# An antibody Fv against IspD from Wigglesworthia

The starting design is an antibody Fv of 227 residues that has no well-defined position on its target, 2-C-methyl-D-erythritol 4-phosphate cytidylyltransferase (IspD) from Wigglesworthia glossinidia brevipalpis. All structures and binding changes described here are computational predictions, not observations.

Target sequence: MINHPEIIVIFPAAGIGKRMGYKYPKQYIKIKNKTILEHSISLFIDKIYVKKILIAINKKDYWFNKLSILKNKKINIVIGGKSRTESVISALKFVSKVDWVLVHDAVRPCLHKNDLNKLLKVINISPFGAILAAPIYDTVKKSYGNFISHTIKRNKLWRALTPQLFNLKILINCLKIITSKGEIITDESSALEKCGYKLNLVHGRSDNIKITYPEDLNFANFFINNIKE

Starting design: VH: QVQLVQSGAEVKKPGSSVKVSCKASGGTFSDYAMHWVRQAPGQGLEWIGYIIPIFGTAEYNQKFKDKATITADESTNTAYMELSSLRSEDTAVYYCARLEYDSSGYEFDYWGQGTLVTVSS VL: DIQMTQSPSTLSASVGDRVTITCSASSSISDMHWYQQKPGKAPKLLIYAASSLESGVPARFSGSGSGTEFTLTISSLQPDDFATYYCQQYNSYPYTFGQGTKVEVK

Residues are numbered sequentially along each chain. Antibody residues are labelled heavy or light, and each variant is compared with the parent, the best design so far.

## The heavy-chain loops

The first variant changes heavy Ile54 to His in CDR-H2, and heavy Ser103 to Met and Gly105 to Ile in CDR-H3. While the parent lacks a settled position, none of its residues has an identifiable target partner. Given these substitutions, the model expects binding that is just as poor. The placement remains uncertain, and the parent is kept.

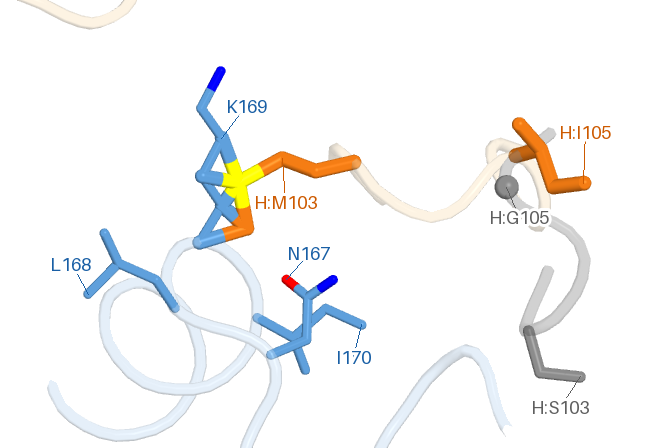
Heavy Ser103 to Met and Gly105 to Ile near target Asn167, Leu168, Lys169 and Ile170, with the parent overlaid on the variant's pose, old side chains gray, new ones orange and target residues blue. Each close-up shows one of several predicted models, with close polar atoms joined by dashes; the text counts only contacts that most of the models share.

Heavy Leu99 to Asp puts a short acid in place of a hydrophobic side chain at the base of CDR-H3. The model estimates no change in binding. The added charge does not settle the Fv, and it is not retained.

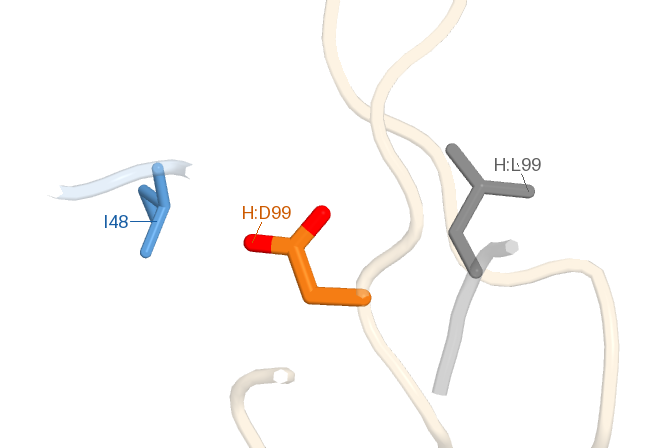
Heavy Leu99 to Asp near target Ile48, with the parent overlaid on the variant's pose.

Heavy Leu99 to Asp is next combined with heavy Ala33 to Trp in CDR-H1 and Tyr50 to Gly in CDR-H2, adding one aromatic side chain and removing another. Predicted affinity stays in the same poor class. No reliable interface appears, and the parent stands.

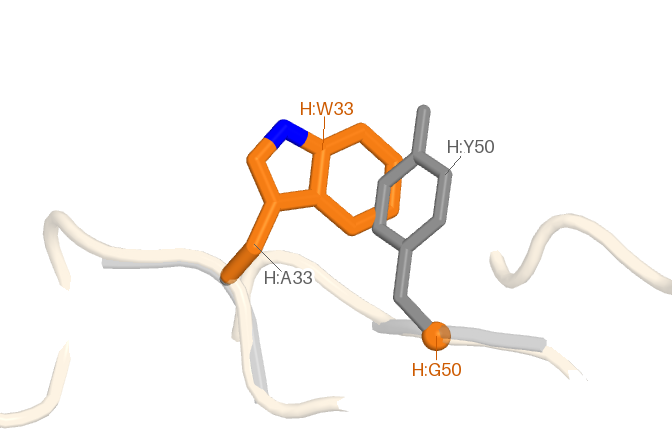
Heavy Tyr50 to Gly and Ala33 to Trp, with the parent overlaid on the variant's pose.

Heavy Glu100 to Arg reverses a charge in CDR-H3. The modelled interaction is unaffected. There are still no dependable contacts to interpret, and the substitution is dropped.

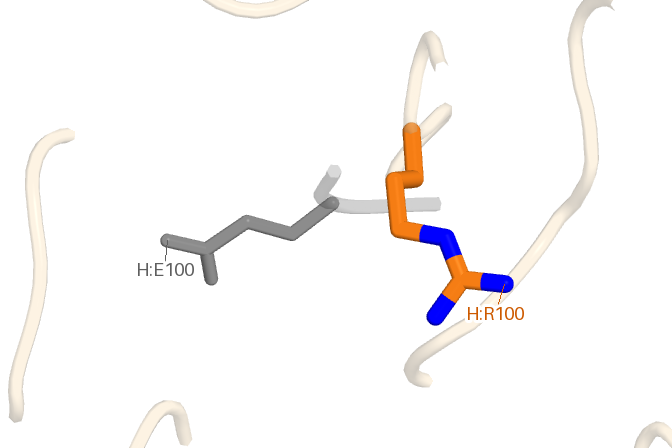
Heavy Glu100 to Arg, with the parent overlaid on the variant's pose.

Heavy Leu99 to Tyr and Glu107 to Asp place a ring at one end of CDR-H3 and shorten an acid near the other. This variant's affinity is estimated to be close to the parent's. Its position is equally unresolved, and neither change is kept.

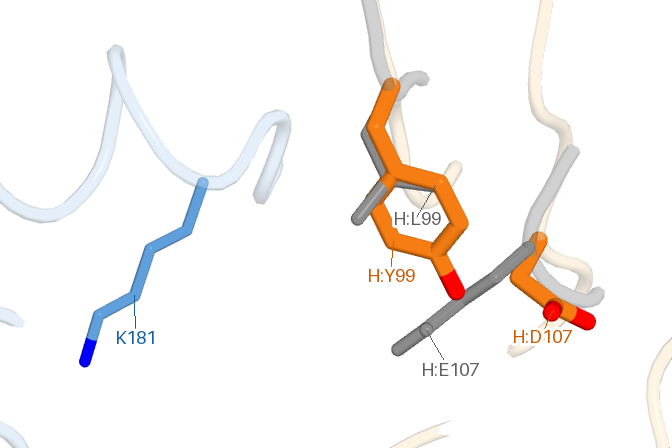
Heavy Leu99 to Tyr and Glu107 to Asp near target Lys181, with the parent overlaid on the variant's pose.

Heavy Leu99 to Glu, Ser104 to Glu and Glu107 to Leu swap a leucine and an acid across CDR-H3 and add another acid between them. The model expects binding as poor as before, again without a reliable placement. This variant nevertheless becomes the parent, carrying all three substitutions forward with no clear advantage.

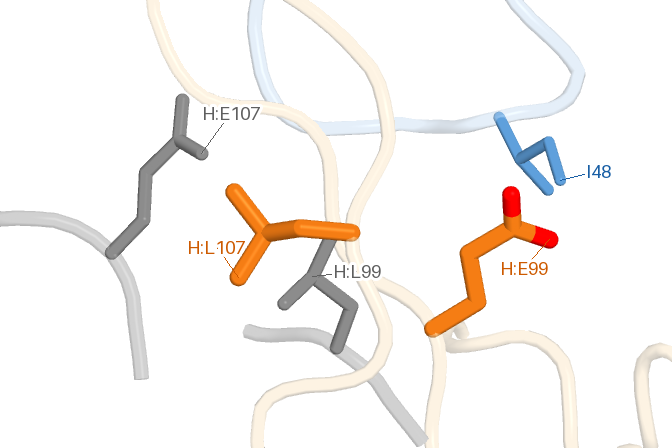
Heavy Leu99 to Glu and Glu107 to Leu near target Ile48, with the previous parent overlaid on the variant's pose.

## Along CDR-H3

Heavy Glu100 to Gly, Asp102 to Glu and Ser103 to Phe remove one acid, lengthen another and introduce a large hydrophobic ring. The model estimates that binding is unchanged. The Fv still finds no definite site, so the parent remains.

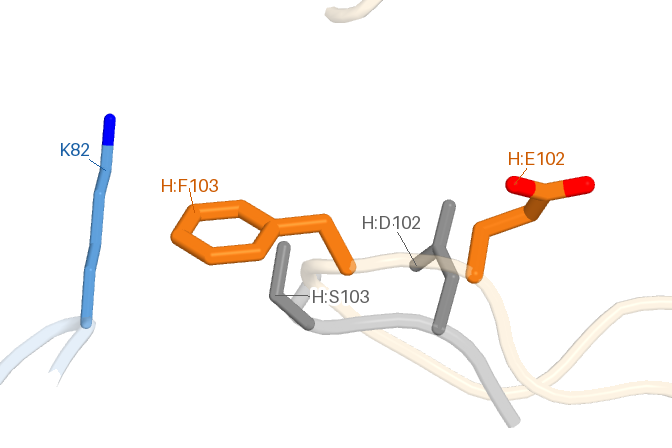
Heavy Ser103 to Phe and Asp102 to Glu near target Lys82, with the parent overlaid on the variant's pose.

Heavy Glu99 to Trp, Glu100 to Ser and Leu107 to Asp redistribute bulk and charge around the base of the loop. Predicted affinity remains in the same low class. With the placement still in doubt, no contact explains the result, and these changes are set aside.

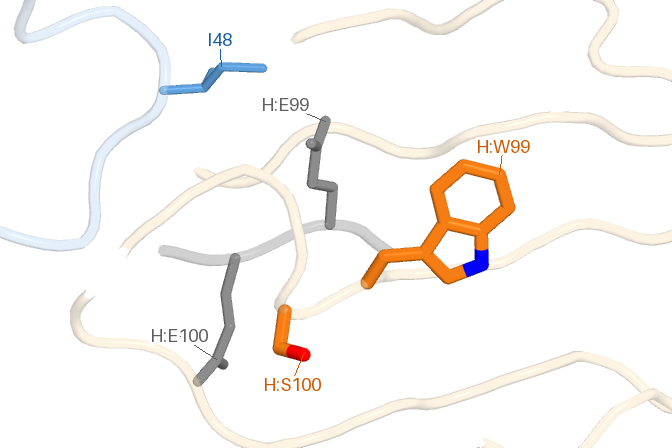
Heavy Glu99 to Trp and Glu100 to Ser near target Ile48.

Heavy Glu100 to Gly and Asp102 to Glu now appear as a pair, with heavy Ser103 left in place. The modelled interaction benefits, and this variant becomes the parent. The Fv takes up a defined position, yet neither new residue makes a consistent contact with the target. The effect is therefore probably indirect: glycine may allow a different loop shape, although its contribution cannot be separated from that of the longer acid. The earlier variant containing this pair differs only by heavy Phe103, which suggests that the ring there cancels the benefit.

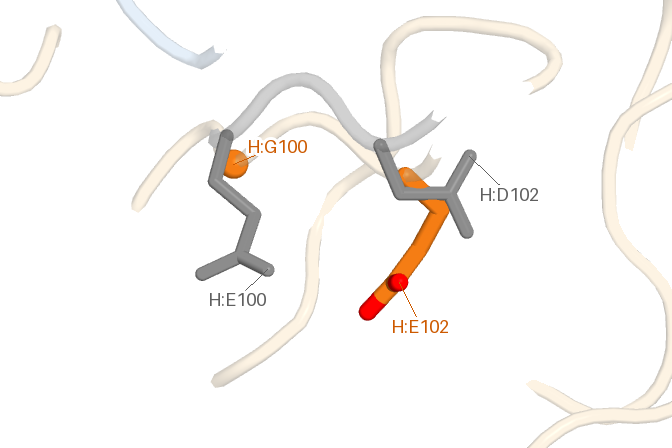
Heavy Glu100 to Gly and Asp102 to Glu, with no target residue near enough to be drawn.

## CDR-H2 and its neighbouring loops

The next variant changes heavy Thr57 to Ile in CDR-H2, together with heavy Glu104 to Ser and Gly105 to Glu. In the parent, heavy Thr57 only grazes target Asn3 and His4, heavy Glu104 brushes target Lys73, and heavy Gly105 has no lasting partner. Affinity is estimated to be far higher than the parent's, and all three substitutions are carried forward.

Heavy Ile57 now rests against Asn3 and His4 in the target's N-terminal loop. Heavy Ser104 lies against target Lys73 and hydrogen-bonds to its backbone and to target Asn72, while heavy Glu105 forms a salt bridge with the same lysine. Elsewhere, heavy Ala33 gains contact with target Ile48, and heavy Glu59 with target His4. Moving the acid one position along plausibly aims it better at the lysine, leaving a small hydroxyl to approach the backbone, and isoleucine offers more nonpolar surface than threonine. No one substitution can be given the credit.

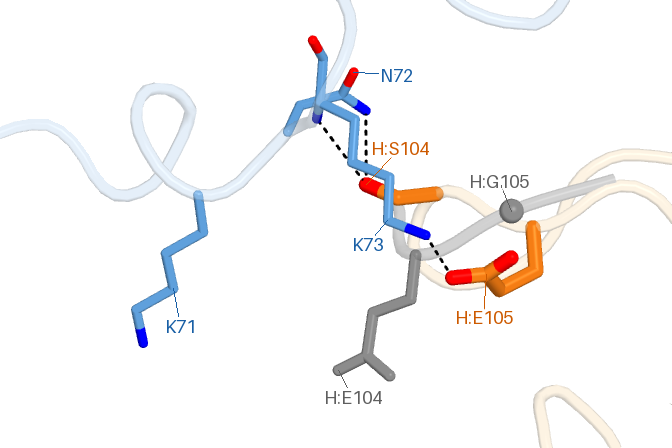
Heavy Glu104 to Ser and Gly105 to Glu beside target Lys71, Asn72 and Lys73.

Heavy Glu99 to Gln neutralizes a side chain that makes only glancing contact with target Ile48. Given this substitution, the model expects about the same binding, and the parent is kept. The glutamine sits against target Ile48 and hydrogen-bonds to the backbone of target Asp46, as its amide donor allows. However, heavy Ala33 loses target Ile48, and heavy Ser104 loses its hydrogen bond to target Asn72. The local gains appear to be offset by these losses.

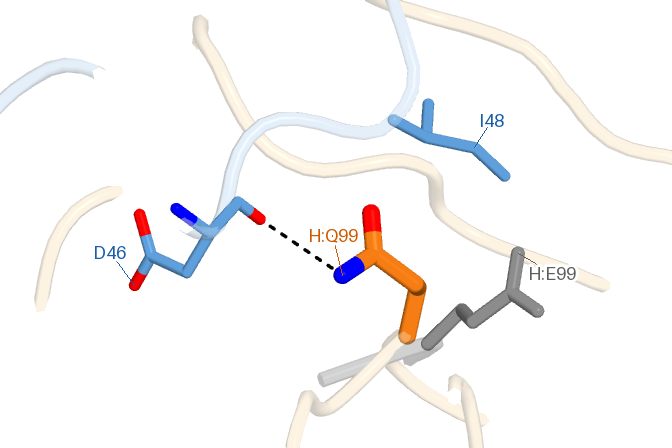
Heavy Glu99 to Gln beside target Asp46 and Ile48.

Heavy Asp31 to Glu in CDR-H1 comes with two reversions, heavy Ile57 to Thr and Glu105 to Gly. In the parent, heavy Asp31 lies against target Lys47 and forms a salt bridge with it, heavy Ile57 contacts target Asn3 and His4, and heavy Glu105 pairs with target Lys73. The model estimates that binding is greatly diminished, so the parent stays.

Heavy Glu31 still touches target Lys47 but without the salt bridge, and neither reverted residue holds a contact. Heavy Glu59 also loses a hydrogen bond to target Asn3 and its packing against target His4, and heavy Tyr101 parts from target Ile45. Losing two salt bridges while loosening the hold on the N-terminal loop is a likely cause, though the share of each substitution is unknown.

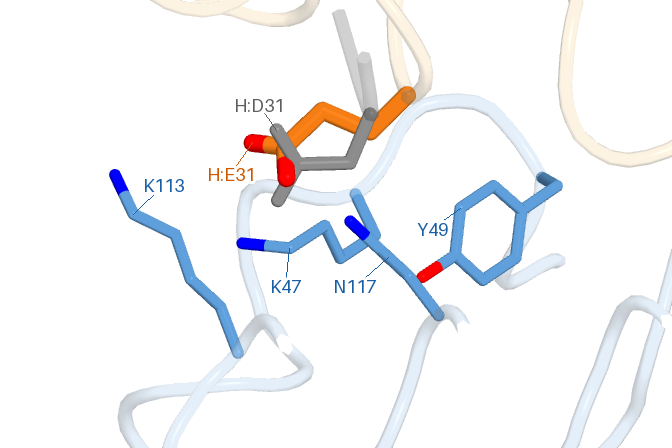
Heavy Asp31 to Glu near target Lys47, Tyr49, Lys113 and Asn117.

Heavy Ile57 to Thr and Glu105 to Gly recur, this time with heavy Gly27 to Tyr in CDR-H1. Heavy Gly27 has no regular target partner, whereas the other two residues meet target Asn3, His4 and Lys73 as before. Predicted affinity falls into a far lower class, and the variant is discarded. The Fv no longer has a reliable position from which to read contacts. The shared reversions are the simplest explanation for this loss and the preceding one, although the new tyrosine may contribute.

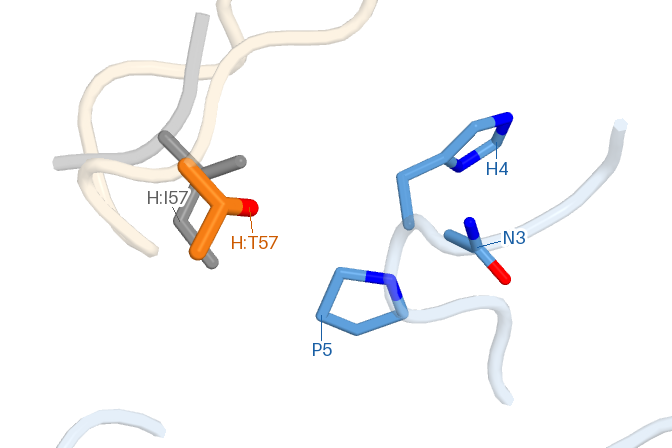
Heavy Ile57 to Thr near target Asn3, His4 and Pro5.

Heavy Ile57 to Tyr enlarges the side chain facing target Asn3 and His4, while heavy Ser103 to Gly alters a residue with no stable contact. The modelled interaction suffers greatly, and the parent is retained. The tyrosine keeps both partners and also reaches target Pro5, but heavy Ile52 loses its packing against target Tyr49, as does heavy Glu59 against target His4. The ring may displace its neighbours, or the glycine may loosen CDR-H3; this variant cannot distinguish the two. A residue can thus gain a partner while the interface as a whole deteriorates.

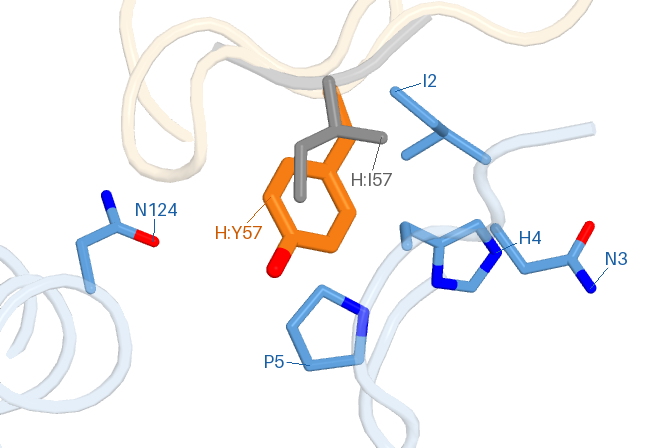
Heavy Ile57 to Tyr near target Ile2, Asn3, His4, Pro5 and Asn124.

## The assembled interface

The best design overall: VH: QVQLVQSGAEVKKPGSSVKVSCKASGGTFSDYAMHWVRQAPGQGLEWIGYIIPIFGIAEYNQKFKDKATITADESTNTAYMELSSLRSEDTAVYYCAREGYESSEYLFDYWGQGTLVTVSS VL: DIQMTQSPSTLSASVGDRVTITCSASSSISDMHWYQQKPGKAPKLLIYAASSLESGVPARFSGSGSGTEFTLTISSLQPDDFATYYCQQYNSYPYTFGQGTKVEVK

It differs from the start by heavy Thr57 to Ile, Leu99 to Glu, Glu100 to Gly, Asp102 to Glu, Gly105 to Glu and Glu107 to Leu; heavy position 104 has returned to serine. It is predicted to bind far better than the starting design, through an interface modelled with moderate confidence and formed almost entirely by the heavy chain.

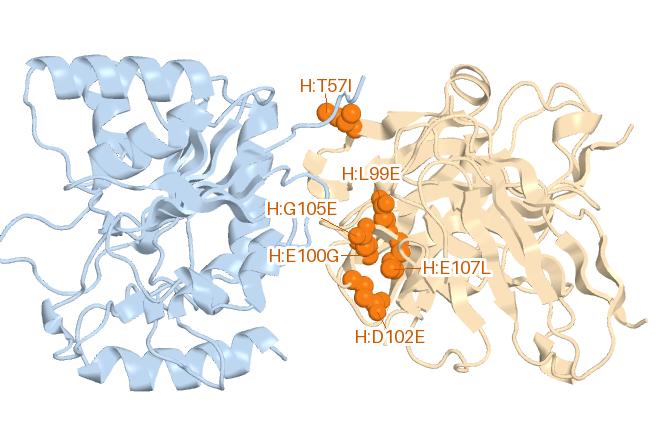
The final complex, with the target pale blue, the Fv pale orange and side chains that differ from the start as orange spheres.

## What this target wants from a binder

At the target's N-terminal loop, the predictions favor nonpolar packing flanked by hydrogen bonds. Heavy Ile57 covers target Asn3 and His4, heavy Glu59 bonds to their backbone, heavy Tyr50 bonds to target His4, and light Tyr93 meets target Ile2. Nearby, hydrophobic heavy Ile52, Ile54 and Phe55 together cover a patch that includes target Pro5, Ile48, Tyr49 and the helical Leu120.

The target's lysines favor well-placed acids in the model: heavy Asp31 for Lys47, heavy Glu105 for Lys73 and heavy framework Glu74 for Lys121. Hydroxyl-bearing side chains suit the adjoining polar groups, with heavy Tyr32 bonding to target Asp46, heavy Tyr101 and Ser104 to target Asn72, and heavy Tyr106 to target Lys74. Many of these positions are never varied, so their value is inferred from contacts alone.

The predictions also favor keeping heavy Gly100 and Glu102 together, although neither holds a target contact. They disfavor phenylalanine at heavy position 103, giving up heavy Ile57 and Glu105 together, and combining heavy Tyr57 with Gly103.